# A helical minibinder on Mytilus VHL

The binder covers a surface of VHL from Mytilus made up of a leucine-rich helix, the extended stretch of chain leading into it, and neighbouring loops. Hydrophobic side chains lie among charged groups and exposed backbone. The starting design is a 92-residue minibinder that meets this surface with its first two helices and the loop between them.

The target sequence, possibly a single domain of the protein: MTEEETEADHQPKRLKSKSSMVCSFLRFVNKTSYNVDIVWINYEGHRARYRTLRPNEFVDVNTYVGHPWIFIDSDTGNRMVVQMKEVFEPTEGWKPEDNVQPQRKVYNITIPLYPLKERCLQYLSQIVKQENIEELDLPRNILTDLEDKFETFSRRNRIS

The starting binder: DEAKREEIEKAIQEFQEYLDEALEEIEELVEGLSPEGRRFIRRLAVRAVGEQYQSMLANIFDMFPDFDDAMKEAIDRILKDGYRQAIRELFQ

The predicted pose of the binder on its target:
């Protein structure tokens, strides 16, 4: 067990922060219409929630090259993306040369490219309370899919 | 540079493929629905497509923050043309 955590580059649990002295100065902007948790993956590979951003809010982060960050919808647990990837790692750092001040690079958090049906179900789950699903004038296959989405949401929210 | 240009072209292509797939999915998604249900689902589909257009635009502009306004407008026009066509077809 411990050998997997000490063996480096090709393990399934490479999502952890590496020791690094190379600073990276970032700004994460929530370009979604959802509340998004900005989550650092620490040196042991554990999730550490750094901040929750409301729509259009931003946070400035001082981090390091090789430190993974993930972005999670606070209500559903669904992954968001930066640069179309669920895991963001700074790969270019800032090096102090002369008296040049670091400029923060802006990264927008956006929704993954979902299939249309999946996205419509996500919208429905935000608009309709679970107890009101059967009152909708919609076919049963859509209502069943919507009920399944609420069941998935309920399981994720119990783990907090 | 050439690598960044290739990334933009790939993102634009991914958006076009998304639009094509969405137009195919909408017919399956509304199959068997009442007229009210079809209208409701089509409105959600329009919102979803519009959100993806805005997200793609934001992602492209993140890759090239140095673009001048003319370049940004050219990229926006390319995505917007595809988006507007898809919206017209989603209302059929």
């Amino acid at each position: 067990m411990t050998e997997e955590e000490t063996e480096a580059d090709h393990q399934p649990k490479r999502l952890k922060s590496k020791s690094s002295m190379v600073c990276s100065f970032l700004r994460f902007v929530n370009k979604t219409s959802y509340n998004v948790d900005i989550v650092w993956i620490n040196y042991e590979g554990h999730r550490a929630r750094y901040r929750t951003l409301r729509p259009n809010e931003f946070v400035d982060v001082n981090t390091y090259v090789g430190h993974p960050w993930i972005f999670i919808d606070s209500d559903t647990g669904n992954r968001m993306v930066v640069q179309m990837k669920e895991v963001f790692e700074p790969t270019e750092g800032w090096k102090p040369e002369d008296n040049v001040q670091p400029q923060r690079k802006v990264y927008n958090i956006t929704i993954p490219l979902y299939p249309l049906k999946e996205r419509c179900l996500q919208y429905l789950s935000q608009i309709v309370k679970q107890e009101n699903i059967e009152e909708l004038d919609l076919p049963r296959n859509i209502l069943t899919d919507l009920e399944d989405k609420f069941e998935t949401f309920s399981r994720r929210n119990r783990i907090s | 540079d050439e690598a960044k240009r290739e990334e933009i072209e790939k993102a634009i292509q991914e958006f076009q493929e998304y639009l094509d797939e969405a137009l195919e999915e909408i017919e399956e998604l509304v199959e068997g629905l009442s007229p009210e249900g079809r209208r409701f689902i089509r409105r959600l589909a329009v919102r979803a497509v519009g959100e993806q257009y805005q997200s793609m635009l934001a992602n492209i502009f993140d890759m090239f923050p140095d673009f001048d306004d003319a370049m940004k407008e050219a990229i926006d026009r390319i995505l917007k043309d595809g988006y507007r066509q898809a919206i017209r077809e989603l209302f059929q």

All structures here are computed, and the effect of each substitution is inferred from a predicted interface rather than measured. Each mutant is made from the current lead and compared with it.

## Helix 1 and the start of the target helix

With L29T, the current lead is predicted to remain the better binder. Binder Leu29, on helix 1, rests against target Lys117, whereas threonine loses that contact and only grazes target Pro139. The short, polar side chain probably cannot reach the aliphatic part of the lysine, and a new contact between binder Met63 and target Gln83 does not make up for it.

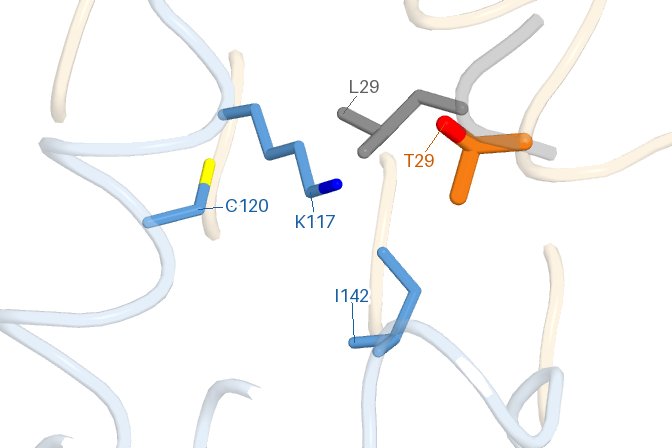
L29T beside target Lys117, Cys120 and Ile142, with the old side chain gray, the new one orange and target residues blue. The close-ups each come from a single predicted structure, whose polar contacts are dashed; the text goes by what most predictions agree on, which may be fewer bonds.

Given I26V, the binder is expected to hold the target about as strongly as before. Valine is a carbon shorter but still meets target Leu116. Meanwhile binder Leu29 moves from target Lys117 to Ile142, and binder Asn59 and Asp62 pick up target Thr110 and Tyr107, respectively. The rearrangement brings no net benefit, so Ile26 stays.

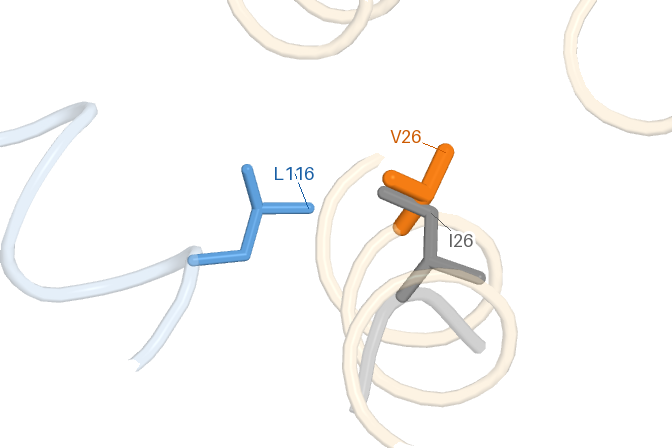
I26V next to target Leu116.

For Y18L, the predicted verdict is an equivalent binder. Leucine lies against target Leu113 as the helix 1 tyrosine does, suggesting that an aliphatic side chain can stand in for the ring. Binder Leu29, Ile41 and Val49 gain contacts with target Ile142, Leu124 and Leu116, respectively, but the lead is unchanged.

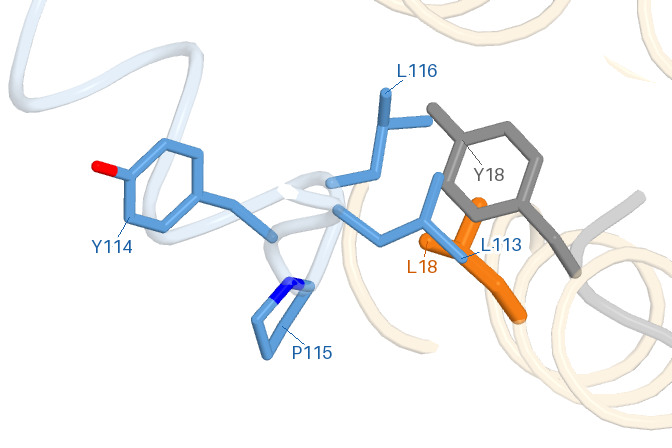
Y18L with target Leu113, Tyr114, Pro115 and Leu116.

The Y18T+A45S mutant is one to drop, with far weaker predicted binding. In the lead, binder Tyr18 covers target Leu113, and Ala45 on helix 2 sits against target Leu116. The mutant cannot be placed reliably on the target, so there are no new contacts to interpret. Putting small hydroxyl-bearing side chains against leucines plausibly spoils a hydrophobic patch, though neither substitution can be blamed individually.

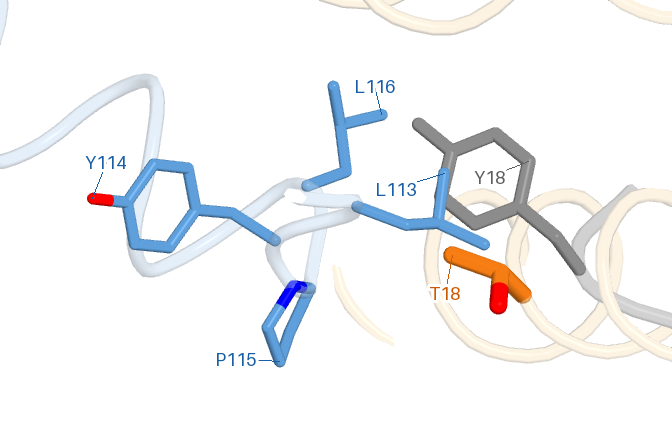
The Y18T substitution with target Leu113, Tyr114, Pro115 and Leu116.

## Polar side chains along the target helix

Next to the current lead, R47V is predicted to bind about equally well. Binder Arg47, on helix 2, leans on target Tyr123, and so does valine, while binder Glu51 gains target Ile111. The contact with the ring seems to need no positive charge. The substitution is not carried forward.

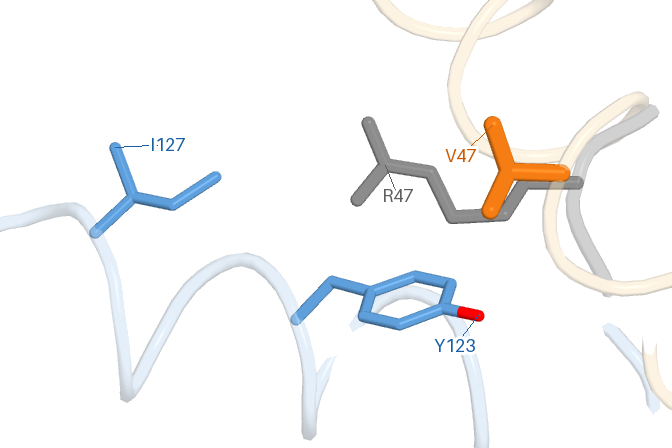
R47V beside target Tyr123 and Ile127.

On E25L, the computed call is far worse. Binder Glu25, on helix 1, both touches target Leu116 and hydrogen-bonds to its backbone. Leucine contacts target Leu116 and Lys117 but cannot make that bond. Elsewhere, binder Leu29 trades target Lys117 for Ile142, and binder Glu51 gains target Ile111. Backbone amides at the start of a helix lack partners within it, and a carboxylate caps them well. Covering them with hydrocarbon probably costs much more than the added packing returns.

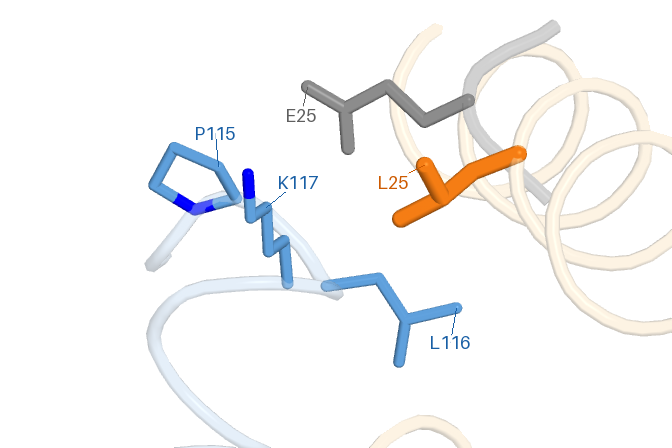
E25L with target Pro115, Leu116 and Lys117.

If R47Q+Q52D goes ahead, the current lead is expected to be matched. Binder Gln47 keeps the contact with target Tyr123. Further along helix 2, Asp52 still touches target Leu113, but exchanges the glutamine's hydrogen bond to the backbone of target Pro112 for a salt bridge with target Arg119. Binder Glu25, Leu29 and Leu33 also gain target Pro115, Ile142 and Asp137, respectively. One polar interaction may be compensating for another, and neither substitution is retained.

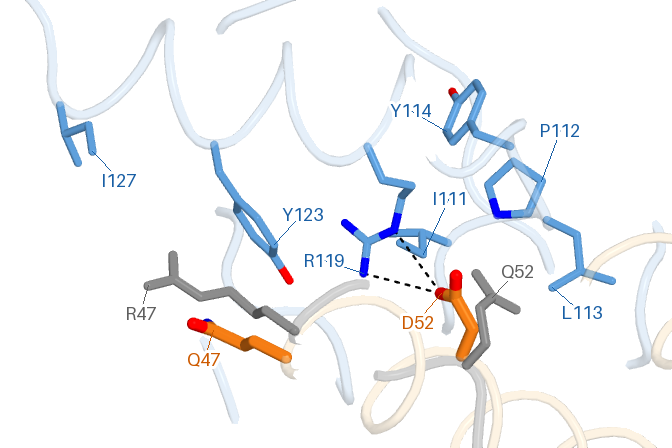
R47Q+Q52D among target residues including Pro112, Leu113, Arg119 and Tyr123.

## Around the target's Asp137 loop

With L33T, the binder is predicted to hold the target more strongly, and this mutant becomes the current lead. Leu33, in the loop joining the binder's first two helices, contacts target Pro139; threonine contacts both Leu138 and Pro139. Binder Glu51 and Asn59 also gain target Ile111 and Thr110, respectively. A smaller residue may let the two loops settle closer together, with helix 2 adjusting in turn.

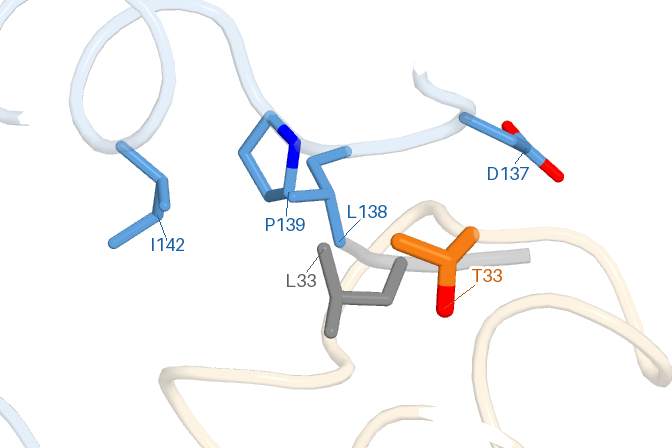
L33T beside target Asp137, Leu138, Pro139 and Ile142.

For I26F+G37T, the modelled verdict is an improved binder, and both substitutions join L33T in the lead. Binder residue 26 only brushes target Leu116 in this background, whether isoleucine or phenylalanine. Gly37, early in helix 2, hardly reaches target Asp137, whereas threonine sits against it and forms a hydrogen bond.

The surroundings shift too. Binder Tyr18 gains packing with target Leu116, and binder Glu25 with Leu116 and Lys117. Binder Leu29 leaves target Leu116, and binder Thr33 leaves target Leu138 and Pro139. A hydroxyl paired with a carboxylate is an attractive explanation for the gain, but neither substitution is tested alone, so the credit belongs to the pair.

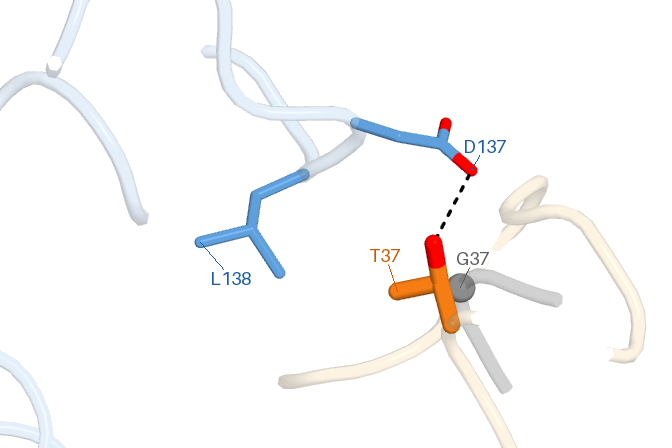
The G37T substitution with target Asp137 and Leu138.

## Helix 2 over the target strand

The A58I mutant is a keeper, predicted to bind better. Binder Ala58, toward the far end of helix 2, scarcely reaches target Asn108 and Thr110. Isoleucine lies against both and extends to target Lys31. These neighbours are polar, but their side chains also offer carbon surface, and the larger, branched residue probably fills space that alanine leaves open. Ile58 is carried forward.

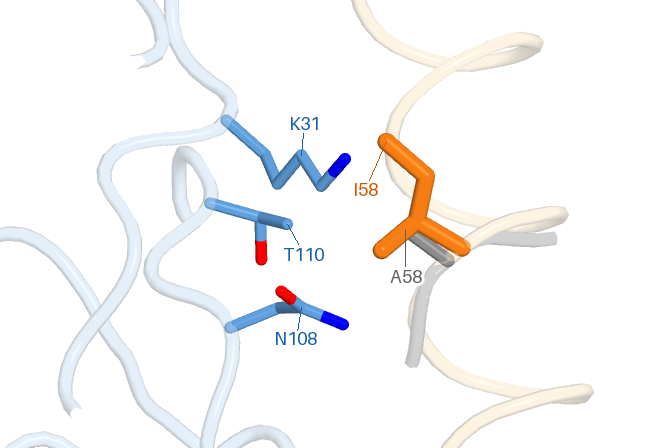
A58I with target Lys31, Asn108 and Thr110.

## The helix cap and outlying positions

Compared with the current lead, E25D+R47K is expected to bind equally well. Binder Asp25 reproduces what glutamate does in this lead, touching target Leu116 and Lys117 and hydrogen-bonding to their backbone. Binder Lys47 stays on target Tyr123 but lacks the hydrogen bond that Arg47 now makes to target Tyr34. Binder Glu28 gains contact with target Lys117 and a hydrogen bond to target Asn141. The shorter carboxylate appears able to cap the helix, and the lead stands.

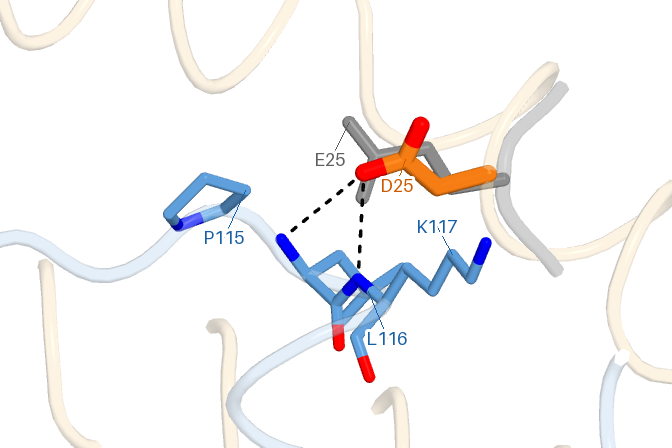
The E25D substitution beside target Pro115, Leu116 and Lys117.

On E25D+Q54R, the predicted call is no real difference. Binder Asp25 again preserves the cap, and binder Glu28 again reaches target Lys117 and Asn141. Position 54 on helix 2 has no persistent contact with the target as either glutamine or arginine, which may be why the added charge goes unnoticed. The pair is not kept.

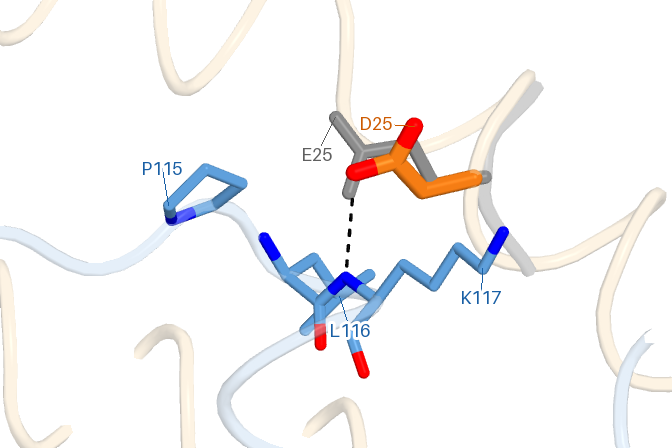
E25D with target Pro115, Leu116 and Lys117.

With E25D+E31I in place, the current lead is predicted to be matched, and so it stays. The backbone hydrogen bonds from binder position 25 survive, and binder Glu28 meets target Lys117. In the binder's loop, Glu31 only skims target Pro139, while isoleucine makes proper contact. That looks favorable, and the contacts do not explain why it brings no gain.

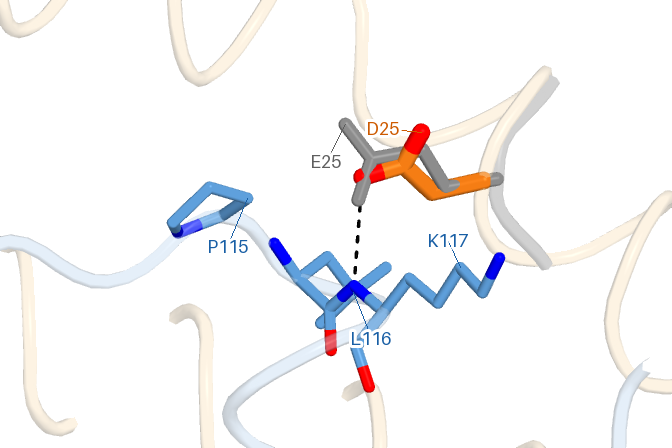
E25D next to target Pro115, Leu116 and Lys117.

Given E25D+T33A, the binder is expected to bind just as strongly, leaving the lead as it is. Binder Asp25 holds the cap, and Ala33 touches target Asp137 as threonine does. Binder Phe40 gains target Leu124, while binder Thr37 loses its packing against target Asp137. The hydroxyl at position 33 seems dispensable here, which fits the idea that L33T helps by reducing bulk.

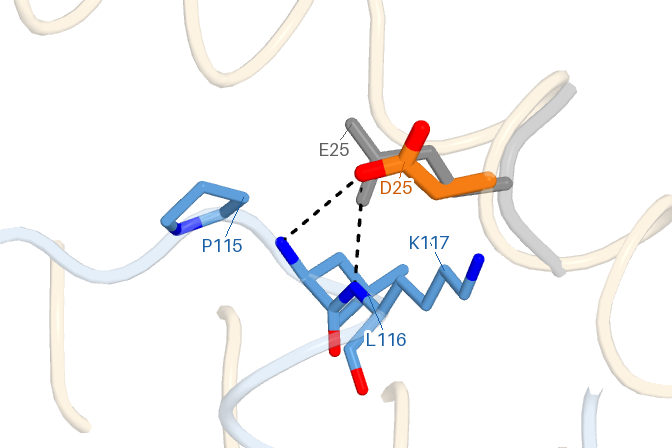
A close view of E25D and target Pro115, Leu116 and Lys117.

## The target tyrosines and the binder's outer surface

For R47K+Q85E, the computed verdict is an equivalent binder, and neither substitution is adopted. Binder Lys47 keeps target Tyr123 and gives up the hydrogen bond to target Tyr34. Position 85, on helix 3, makes no lasting contact with the target before or after. The arginine's hydrogen bond therefore seems to contribute little.

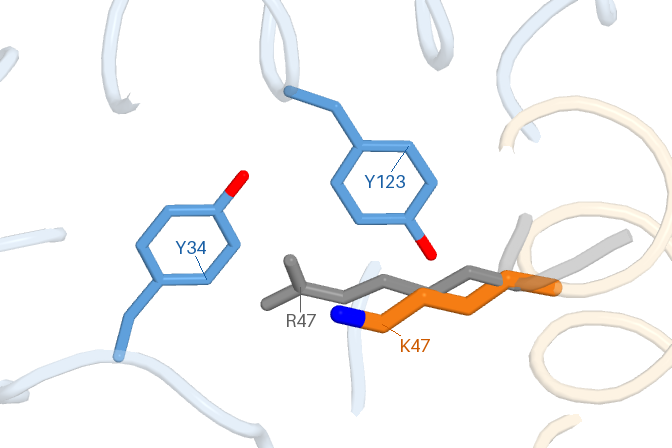
The R47K substitution with target Tyr34 and Tyr123.

The R47Y mutant brings no predicted gain or loss. Tyrosine at binder position 47 loses the hydrogen bond to target Tyr34 and makes only glancing contact with target Tyr123. Even the packing at this position appears to be optional. Arg47 remains in the lead.

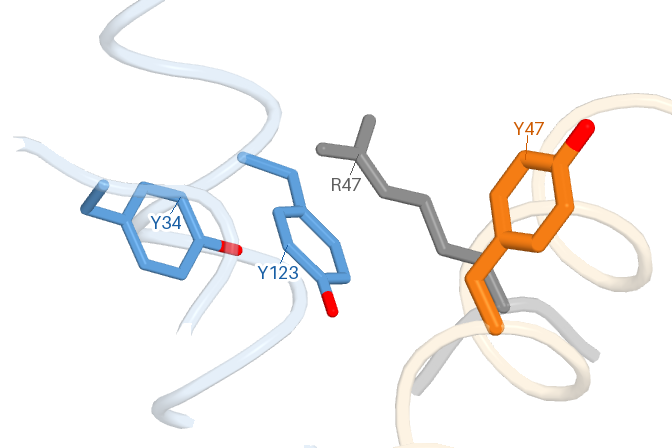
R47Y beside target Tyr34 and Tyr123.

Set against the current lead, D68S is predicted to bind equally well and is not taken up. This binder loop residue has no consistent target partner as aspartate or serine, so removing its charge presumably leaves the interface undisturbed.

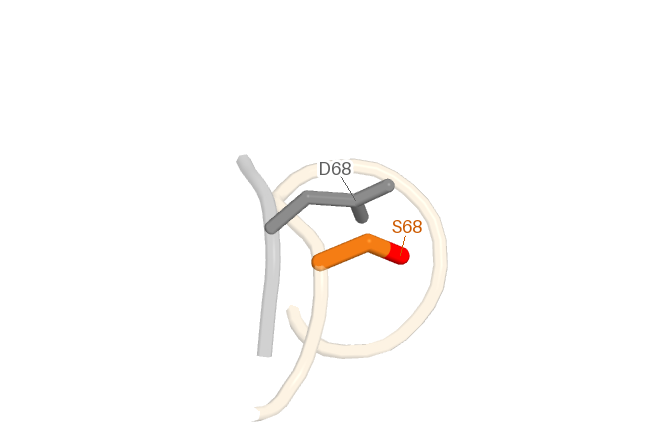
D68S, with no target residue near enough to be drawn.

## The interface as a whole

The best design carries I26F+L33T+G37T+A58I. It is predicted to bind far better than the starting design, and its interface is modelled with confidence.

Its sequence: DEAKREEIEKAIQEFQEYLDEALEEFEELVEGTSPETRRFIRRLAVRAVGEQYQSMLINIFDMFPDFDDAMKEAIDRILKDGYRQAIRELFQ

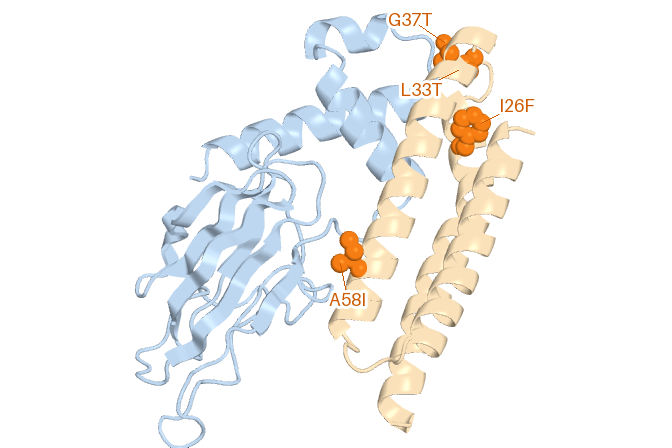
The whole final complex, with the target pale blue, the binder pale orange and the side chains that differ from the start as orange spheres.

The predictions favor a hydrophobic centre, in which binder Tyr18, Leu29, Ile41, Leu44, Ala45 and Ala48 cover the target surface around Leu113, Leu116, Cys120, Tyr123 and Leu124. Position 18 accepts tyrosine or leucine, and position 29 does better with leucine than threonine. Beside this patch, they favor a carboxylate at binder position 25, either glutamate or aspartate, to cap the backbone of target Leu116 and Lys117.

At the target's Asp137 loop, the preference is for a small residue at binder position 33, threonine or alanine. Binder Ser34 and Thr37 supply hydrogen bonds to the aspartate, although the benefit of Thr37 is seen only together with Phe26. At the other end, isoleucine is favored over alanine at binder position 58, against target Lys31, Asn108 and Thr110. The model also pairs binder Glu51 with target Arg119, Tyr34 and Tyr123, binder Asn59 with target Thr110, and binder Asp62 with target Asn108, and it places binder Met56 and Met63 on target Met84, but no substitution tests these contacts.

Binder position 47 tolerates every replacement tried, and the changes at 31, 54, 68 and 85 offer no evident advantage. What the predictions argue against is replacing the helix cap with a hydrophobic residue, shortening Leu29 to a polar one, or putting small polar side chains at binder positions 18 and 45 together.